# Fitting an antibody Fv to a helical face of a Spy/CpxP chaperone

A helical surface lined with glutamate, glutamine, lysine and arginine poses an awkward chemical problem. Water already satisfies these side chains, so a binder must compensate each one it buries while making use of the little hydrophobic surface between them. The site here was such a surface, on the Spy/CpxP family protein refolding chaperone of *Rivihabitans pingtungensis*.

Target sequence: MGHHAMMDPAKVDARLDKLKTDLKLTSAQQGAWQRYAGFVREQAKQHREQFDKMREQTPPAHAPERLERMSEHMQLRMKSLEAMKEETRRFYDGLSESQKATFDQAMPQPRQGKRG

Starting Fv: VH: EVQLQESGPSLVKPSQTLSLTCSVTGDSITRDDWSWIRKFPGNKLEYMGYINRKGSTYYHPSLKSRISITRDTSKNQHYLQLSSVTTEDTATYYCANEKKGYWGEGTLVTVSA VL: DIVLTQSPATLSVTPGDSVSLSCRASQSVISFLHWYQQKSHESPRLLIKYAFLPMSGIPSRFSGSGSGTDFTLSINSVETEDFGMYFCQQDLKEPYTFGGGTKLEIK

The predicted pose of the binder on its target:
């Protein structure tokens, strides 16, 4: 399964819809959810667009320049991860203890022989 | 609630070192990145640099030879030093965690003979 | 360096008007574009983060849109407290940069 499958808008929407349902959000929490879900959708869209743009580009001809381009992409991924951490913390801190447990269970964890 | 306050001289002579202190309350400075940003006359903003939670720094290339950002974690303060100032360094200086929207009140520093 | 070009430089409006402020980046900043308001004698106030996410306490009349190189801050039905300077700022690539600002002033 490639990066495009992970960026499928329908799969992103389905995961967000299930999480929203499972969280049983109060009316006071709906604004925070819309902010978080909107951010997650935008990040997935940007990642998909960056992946597509990379596939269109001619790779650098020489090995040192290929490594530099890879390093730049990894720095971009780190910056995106930091943004995701920031917005996730903002949403998470407004959740009740039971909602936090639900959120934690919905997030992927590395486990040997098991993929969610 | 996180609050930031700049302190230091309002008047500095050319060729001297500008030294400012940012005092942070409401959070530990070791948990985030802390920046210095200045606003020139005419409303131009310049991102001068930051000190990250590990104590490593980033400086704007045009300032790299003159700037130092340091911290004292026991006082929960971080500092700006800008050496060899000229009148072109006259600006309002802010300390900030701009990613989270935390800004100090700003301090006007005039560089004048 | 990524140059952020804001337009117009000055926007004169009557309270109640709806306005759009433009920020154009010299290269893609993806969504790492943020909007600030700064009124006279005040510190910058972060309004919109990551192109479209309003900060807590920001009135709903403020909204942001765009990605890549073209970004817009919209103010629906300007109020008297909205007059002041508006800056865009990018933090995708160092050196981080600000736009030159748009002054929103009373007509």
């Amino acid at each position: 399964m490639g990066h495009h499958a992970m960026m499928d808008p329908a799969k992103v929407d389905a995961r967000l819809d299930k999480l929203k349902t499972d969280l049983k959000l109060t009316s006071a929490q709906q604004g925070a959810w819309q902010r978080y879900a909107g951010f997650v959708r935008e990040q997935a869209k940007q990642h998909r667009e960056q992946f597509d743009k990379m596939r269109e580009q001619t790779p650098p001809a020489h090995a040192p320049e290929r490594l530099e381009r890879m390093s730049e992409h990894m720095q971009l991924r780190m910056k995106s991860l930091e943004a995701m951490k920031e917005e996730t913390r903002r949403f998470y801190d407004g959740l009740s203890e039971s909602q936090k447990a639900t959120f934690d269970q919905a997030m992927p964890q590395p486990r040997q022989g098991k993929r969610g | 609630e996180v609050q930031l306050q700049e302190s230091g001289p309002s008047l500095v002579k050319p060729s001297q070192t500008l030294s400012l202190t940012c005092s942070v309350t409401g959070d530990s400075i070791t948990r985030d990145d802390w920046s210095w940003i200045r606003k020139f006359p005419g409303n131009k903003l310049e991102y001068m640099g930051y000190i990250n939670r590990k104590g490593s720094t980033y400086y704007h290339p045009s300032l790299k030879s003159r700037i130092s950002i340091t911290r004292d974690t026991s006082k929960n303060q971080h500092y700006l030093q800008l050496s060899s100032v000229t009148t072109e360094d006259t600006a309002t200086y802010y300390c900030a965690n701009e990613k989270k929207g935390y800004w100090g009140e700003g301090t006007l520093v005039t560089v004048s003979a | 360096d990524i140059v952020l070009t804001q337009s117009p430089a000055t926007l004169s409006v009557t309270p109640g008007d709806s306005v759009s402020l433009s920020c154009r980046a010299s290269q893609s900043v993806i969504s790492f574009l943020h909007w600030y308001q700064q009124k006279s004698h005040e510190s910058p106030r972060l309004l919109i983060k990551y192109a479209f996410l309003p900060m807590s306490g920001i009135p709903s009349r403020f909204s942001g849109s765009g990605s890549g190189t073209d970004f817009t801050l919209s103010i629906n039905s300007v109020e008297t407290e909205d007059f002041g300077m508006y800056f865009c700022q990018q933090d995708l690539k160092e050196p981080y940069t600000f736009g030159g600002g748009t002054k929103l002033e009373i007509k």

All structures and outcomes below were model predictions, and none was tested at the bench. Binder residues carry H: or L: for the heavy or light chain, and target residues have no prefix. Numbering is sequential along each chain and follows no antibody scheme.

The starting interface belonged to the light chain. CDR-L1 lay against E42, Q46, Q50, L76 and K79, CDR-L2 covered the region around R35, F39 and E86, and CDR-L3 hydrogen-bonded to K79.

## 1. L:S31M

Once L:S31M was made in CDR-L1, the predicted interaction strengthened. The serine had offered a hydrogen bond to E42, whereas methionine lay across F39, E42, Q43 and Q46. Covering the aromatic ring and the aliphatic parts of its polar neighbours probably outweighed the lost bond. This mutant became the working design.

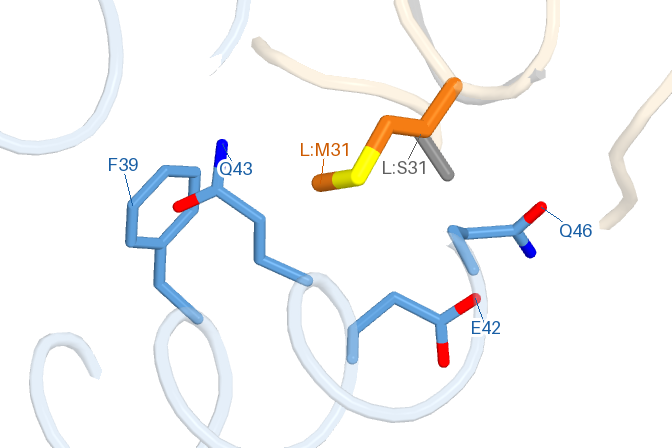
L:S31M beside F39, E42, Q43 and Q46, with the old side chain gray, the new one orange and target residues blue. The close-ups each come from a single predicted structure, whose polar contacts are dashed; only those that persist from model to model count as bonds in the text.

## 2. L:Y50F

After L:Y50F in CDR-L2, computed affinity stayed level with the working design. Removing the hydroxyl cost the hydrogen bond to E86, and L:I30 lost touch with L76, but the ring stayed against F39 and A83 and also met E87. The ring therefore seemed to matter more than its hydroxyl. Tyrosine was retained.

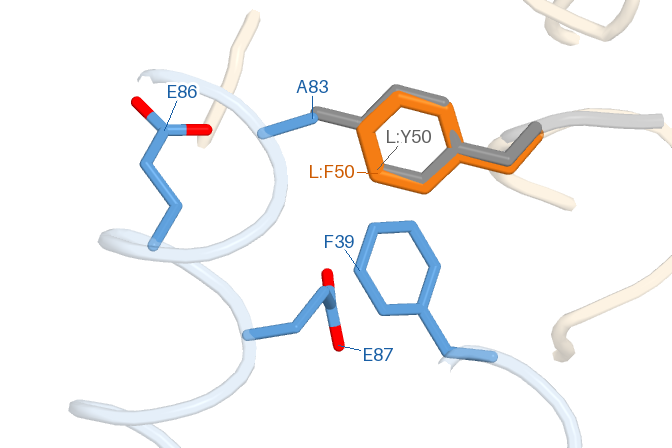
L:Y50F with target residues F39, A83, E86 and E87.

## 3. L:F32Y

The L:F32Y mutant was predicted to bind more avidly and was carried forward. Either ring at this CDR-L1 position rested against K79, but with tyrosine present, L:D91 gained a salt bridge to that lysine. The benefit may have been indirect, through a better arrangement around K79.

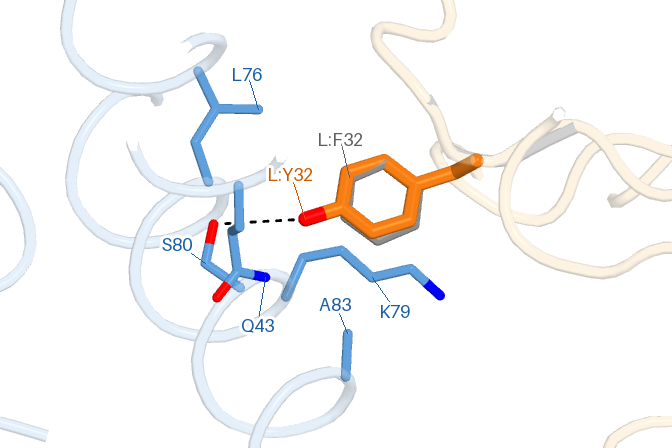
L:F32Y with Q43, L76, K79, S80 and A83.

## 4. L:Y32E

I read L:Y32E as a large loss for modelled binding. Glutamate might have paired with K79, yet it only grazed K79 and A83, and the L:D91 salt bridge disappeared. New contacts from L:L92 to L76 and from L:Y96 to K79 did not compensate. The ring had probably steadied the lysine's methylene chain, and it stayed in the working design.

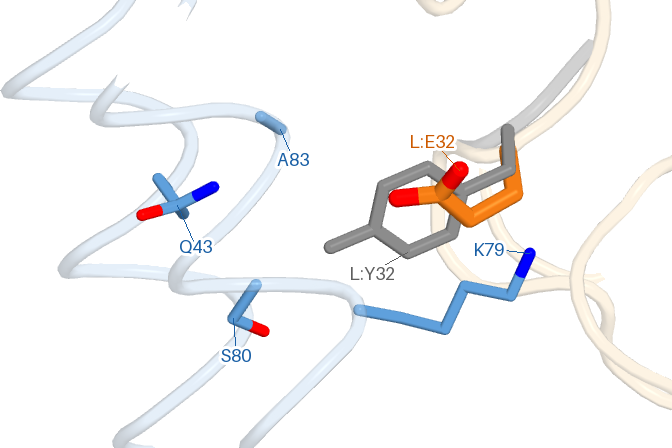
L:Y32E with Q43, K79, S80 and A83.

## 5. L:M55E and L:L92V

With L:M55E and L:L92V made together, the computed interaction grew stronger, and both were adopted. In CDR-L2, methionine had scarcely reached R35 and R90, whereas glutamate formed salt bridges with both. In CDR-L3, valine remained as peripheral to L76 and K79 as leucine had been. Elsewhere, H:K99 gained a salt bridge to E86 and L:Y32 a hydrogen bond to Q43. Pairing the arginines looked the likeliest explanation, although neither mutation was tried alone.

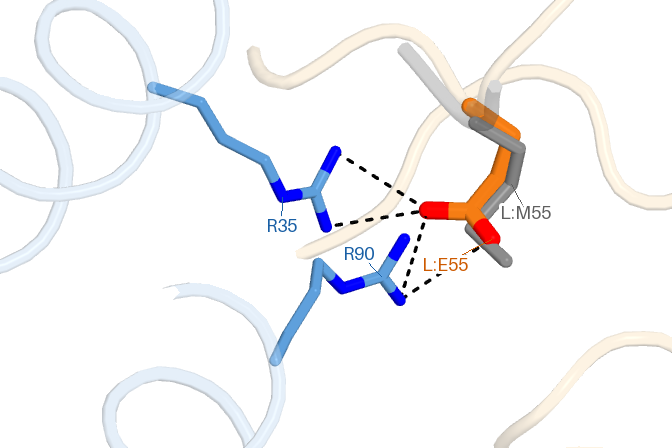
L:M55E with R35 and R90.

## 6. L:F52G

After L:F52G in CDR-L2, predicted affinity fell, so phenylalanine stayed. Its ring had covered G38 and E42, while glycine made no lasting contact. L:L53 also lost R35, and L:K49 came close to that arginine's like charge. Because G38 has no side chain, the binder probably had to supply the bulk at this spot.

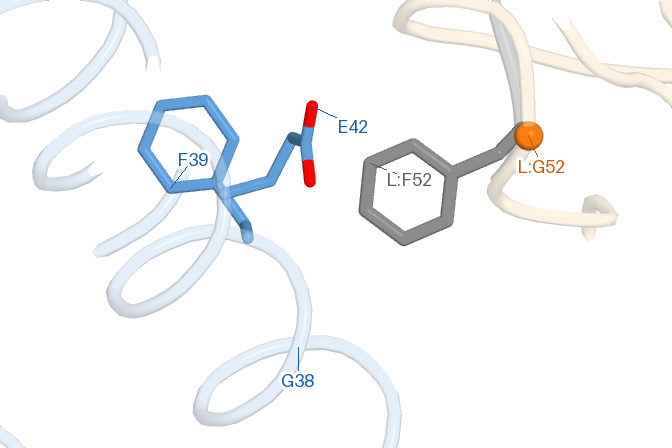
L:F52G with G38, F39 and E42.

## 7. H:N52K

The H:N52K mutant was expected to bind about as well as the working design and was set aside. Neither asparagine nor lysine at this CDR-H2 position engaged the target steadily. A hydrogen bond appeared between L:S67 and Q46, with no evident benefit.

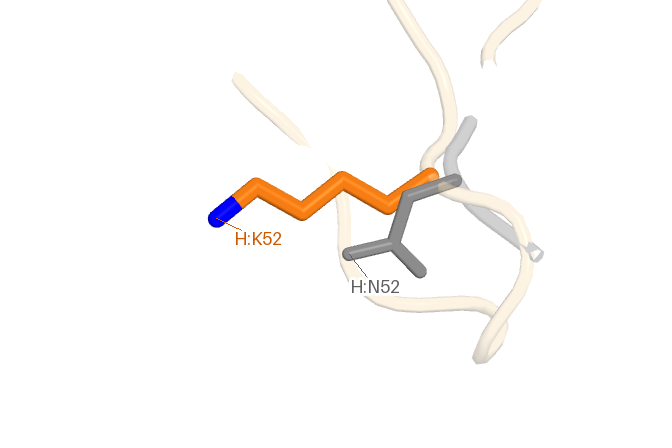
H:N52K, with no target residue near enough to be drawn.

## 8. L:M31Q

By the predictions, L:M31Q was a loss for binding. Glutamine hydrogen-bonded to Q43 but gave up methionine's broad contact with F39, E42, Q43 and Q46. L:Y32 traded its bond to Q43 for one to the S80 backbone, and the H:K99 salt bridge broke. Since serine and glutamine both fared worse than methionine, this position appeared to reward nonpolar coverage. Methionine was kept.

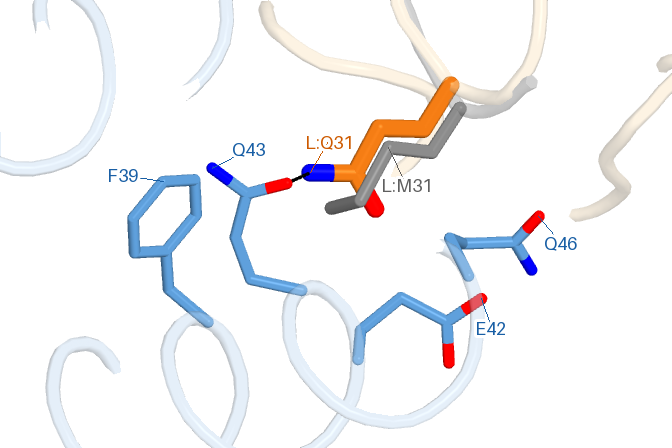
L:M31Q with F39, E42, Q43 and Q46.

## 9. H:N52K and L:F52K

Once H:N52K and L:F52K were combined, the modelled interaction was much as before. The heavy-chain lysine again found no partner. The light-chain lysine lost the ring's contact with G38 but lay along E42 and formed a salt bridge with it, apparently an even exchange. Neither mutation was carried forward.

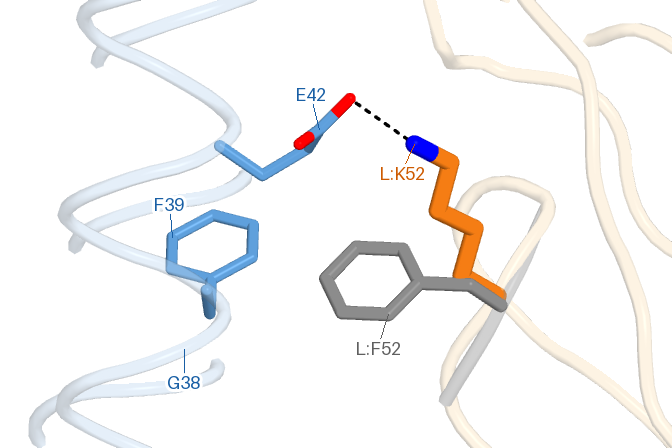
L:F52K with G38, F39 and E42.

## 10. L:K49R and L:L53I

After L:K49R and L:L53I, predicted affinity matched that of the working design, which was left unchanged. The framework arginine preserved lysine's salt bridge to E86, though it sat near the positive R35. Isoleucine in CDR-L2 covered R35 and F39 as leucine had. Both conservative replacements seemed to do their predecessors' jobs.

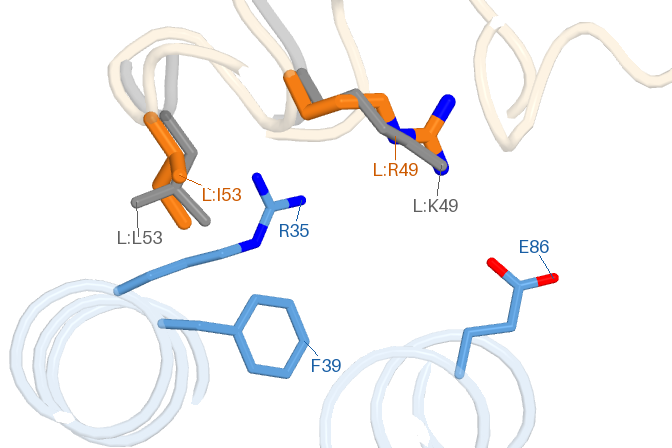
L:L53I and L:K49R with R35, F39 and E86.

## 11. L:F52I and L:D91E

The mutant carrying L:F52I and L:D91E was predicted to bind less avidly and was dropped. Isoleucine held E42 but not G38, L:L53 shifted from R35 to G38, and H:K99 parted from E86. In CDR-L3, glutamate kept both the backbone hydrogen bond and the salt bridge to K79. The contacts pointed toward the branched isoleucine, but strain from the longer acid could not be excluded.

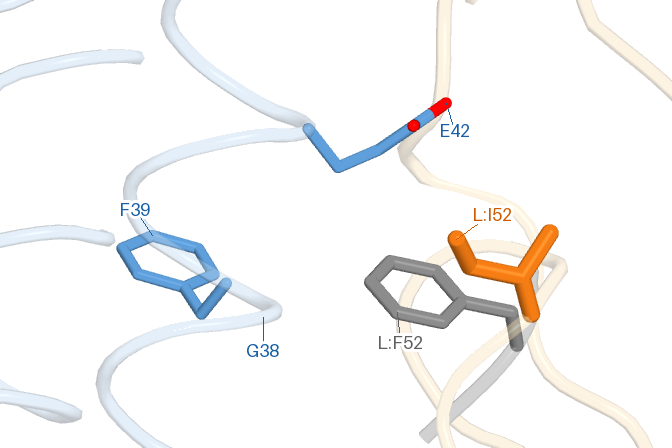
L:F52I with G38, F39 and E42.

## 12. L:I30K and L:V92N

As I saw it, L:I30K with L:V92N was a severe loss for computed binding, and neither was kept. The CDR-L1 isoleucine had nestled among Q46, H47, Q50 and L76, of which lysine retained only Q46. Asparagine, like valine, merely skirted L76 and K79. The salt bridges from L:D91 and H:K99 also vanished. I suspected the charge placed in a snug hydrophobic seat, though the two mutations were not separated.

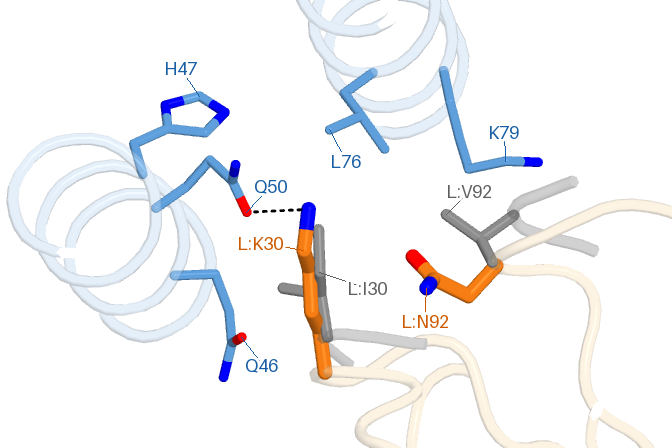
L:I30K and L:V92N with Q46, H47, Q50, L76 and K79.

## 13. L:P54S

With L:P54S made in CDR-L2, the predicted interaction was preserved, and proline stayed. This residue bonded to R35 through its backbone, which serine could do as well. The bridge between H:K99 and E86 was lost without apparent cost, suggesting that its loss alone did not explain the earlier setbacks.

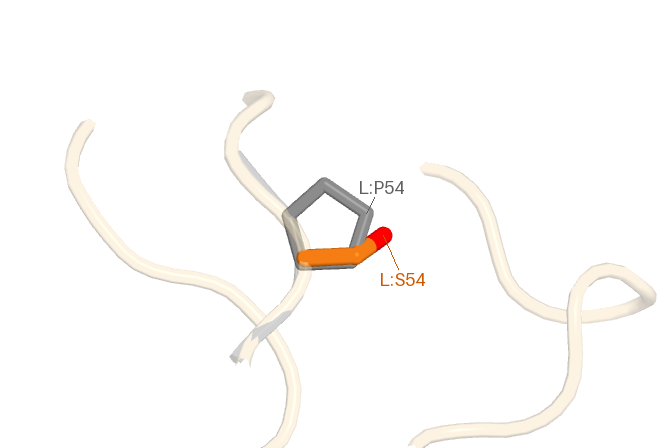
L:P54S, shown without target residues.

## 14. L:I30V

After L:I30V, the binder showed parity in modelled affinity. Valine gave up H47 and Q50 but still met Q46 and L76, while L:Y32 gained a hydrogen bond to S80. A smaller aliphatic side chain apparently sufficed, but it offered no gain and was not adopted.

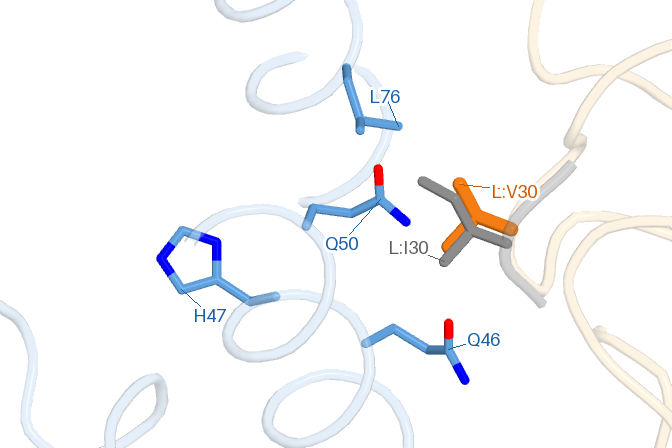
L:I30V with Q46, H47, Q50 and L76.

## 15. L:F52R

The L:F52R mutant was expected to bind about as well as the working design. Like lysine, arginine left G38, ran alongside E42 and paired with its carboxylate. Charge pairing again seemed to make up for the missing ring, and phenylalanine remained.

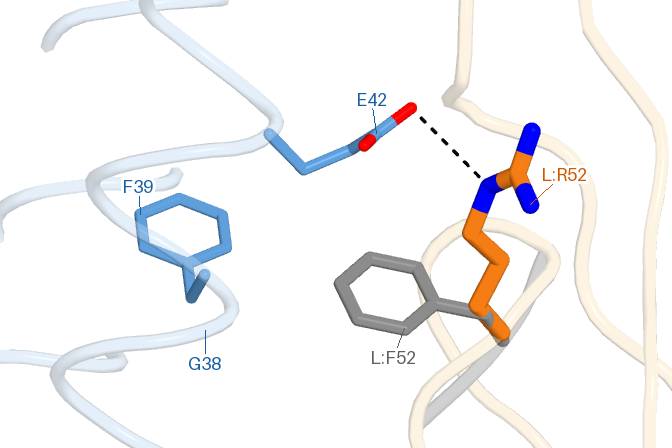
L:F52R with G38, F39 and E42.

## 16. L:Y32E

I judged L:Y32E, now in the background containing L:E55 and L:V92, another large loss for predicted binding. By this stage tyrosine hydrogen-bonded to Q43 and H47 and leaned against H47 and K79. Glutamate only brushed K79, S80 and A83, the L:D91 and H:K99 salt bridges broke, and L:K49 approached the like-charged R90. The repeat supported a need for the ring, and the mutation was rejected.

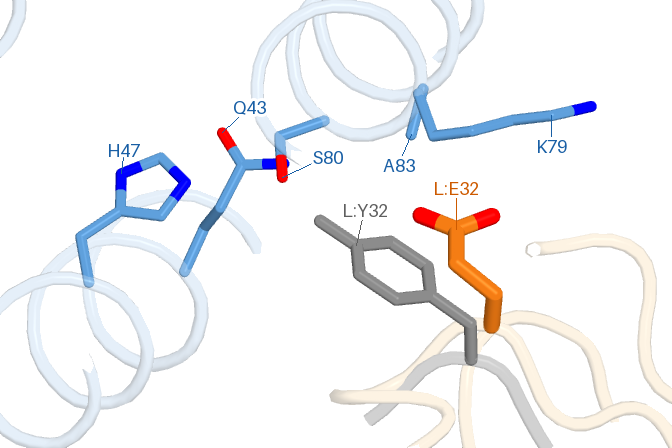
L:Y32E with Q43, H47, K79, S80 and A83.

## 17. L:P54L

Once L:P54L was made, the computed interaction held steady. Leucine kept the backbone hydrogen bond to R35, as proline and serine had, and L:S67 picked up a bond to Q46. The side chain here seemed to matter little, and the working design stood.

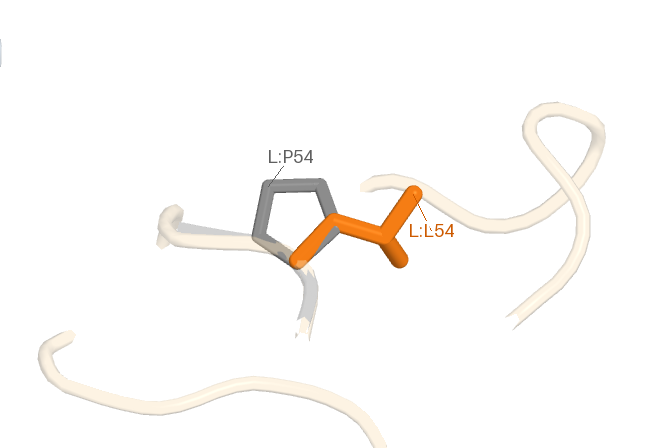
L:P54L, with no target residue drawn.

## The final design and what the target favored

The best design carried L:S31M, L:F32Y, L:M55E and L:L92V. It was predicted to bind far better than the starting Fv, and its interface was modelled with confidence.

Final Fv: VH: EVQLQESGPSLVKPSQTLSLTCSVTGDSITRDDWSWIRKFPGNKLEYMGYINRKGSTYYHPSLKSRISITRDTSKNQHYLQLSSVTTEDTATYYCANEKKGYWGEGTLVTVSA VL: DIVLTQSPATLSVTPGDSVSLSCRASQSVIMYLHWYQQKSHESPRLLIKYAFLPESGIPSRFSGSGSGTDFTLSINSVETEDFGMYFCQQDVKEPYTFGGGTKLEIK

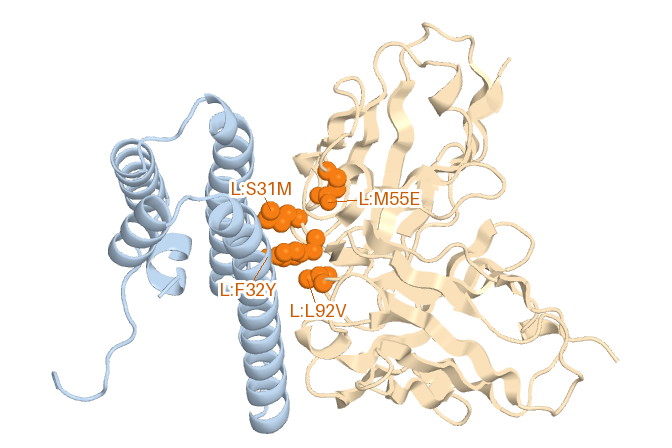
The final complex, with the target pale blue, the binder pale orange and side chains that differ from the start as orange spheres.

The predictions favored a light-chain interface with nonpolar side chains laid over the helices. In CDR-L1, that meant isoleucine or valine at L:30 against Q46 and L76, methionine at L:31 reaching F39, and an aromatic ring, preferably tyrosine, at L:32 along K79. In CDR-L2, it meant an aromatic ring at L:50 and leucine or isoleucine at L:53, both against F39. Position L:52 accepted either phenylalanine over G38 or a long cation paired with E42.

Complementary charges completed the favored interface: L:E55 with R35 and R90, L:D91 with K79, and a base at L:49 with E86. Positions L:54 and H:52 tolerated the replacements tried.

The predictions argued against glutamate at L:32, serine or glutamine at L:31 and glycine at L:52. Lysine at L:30 and isoleucine at L:52 were also suspect, though each appeared only in a double mutant. Even on this polar surface, a new charge or hydrogen bond brought no predicted gain when it displaced a well-seated hydrophobic side chain.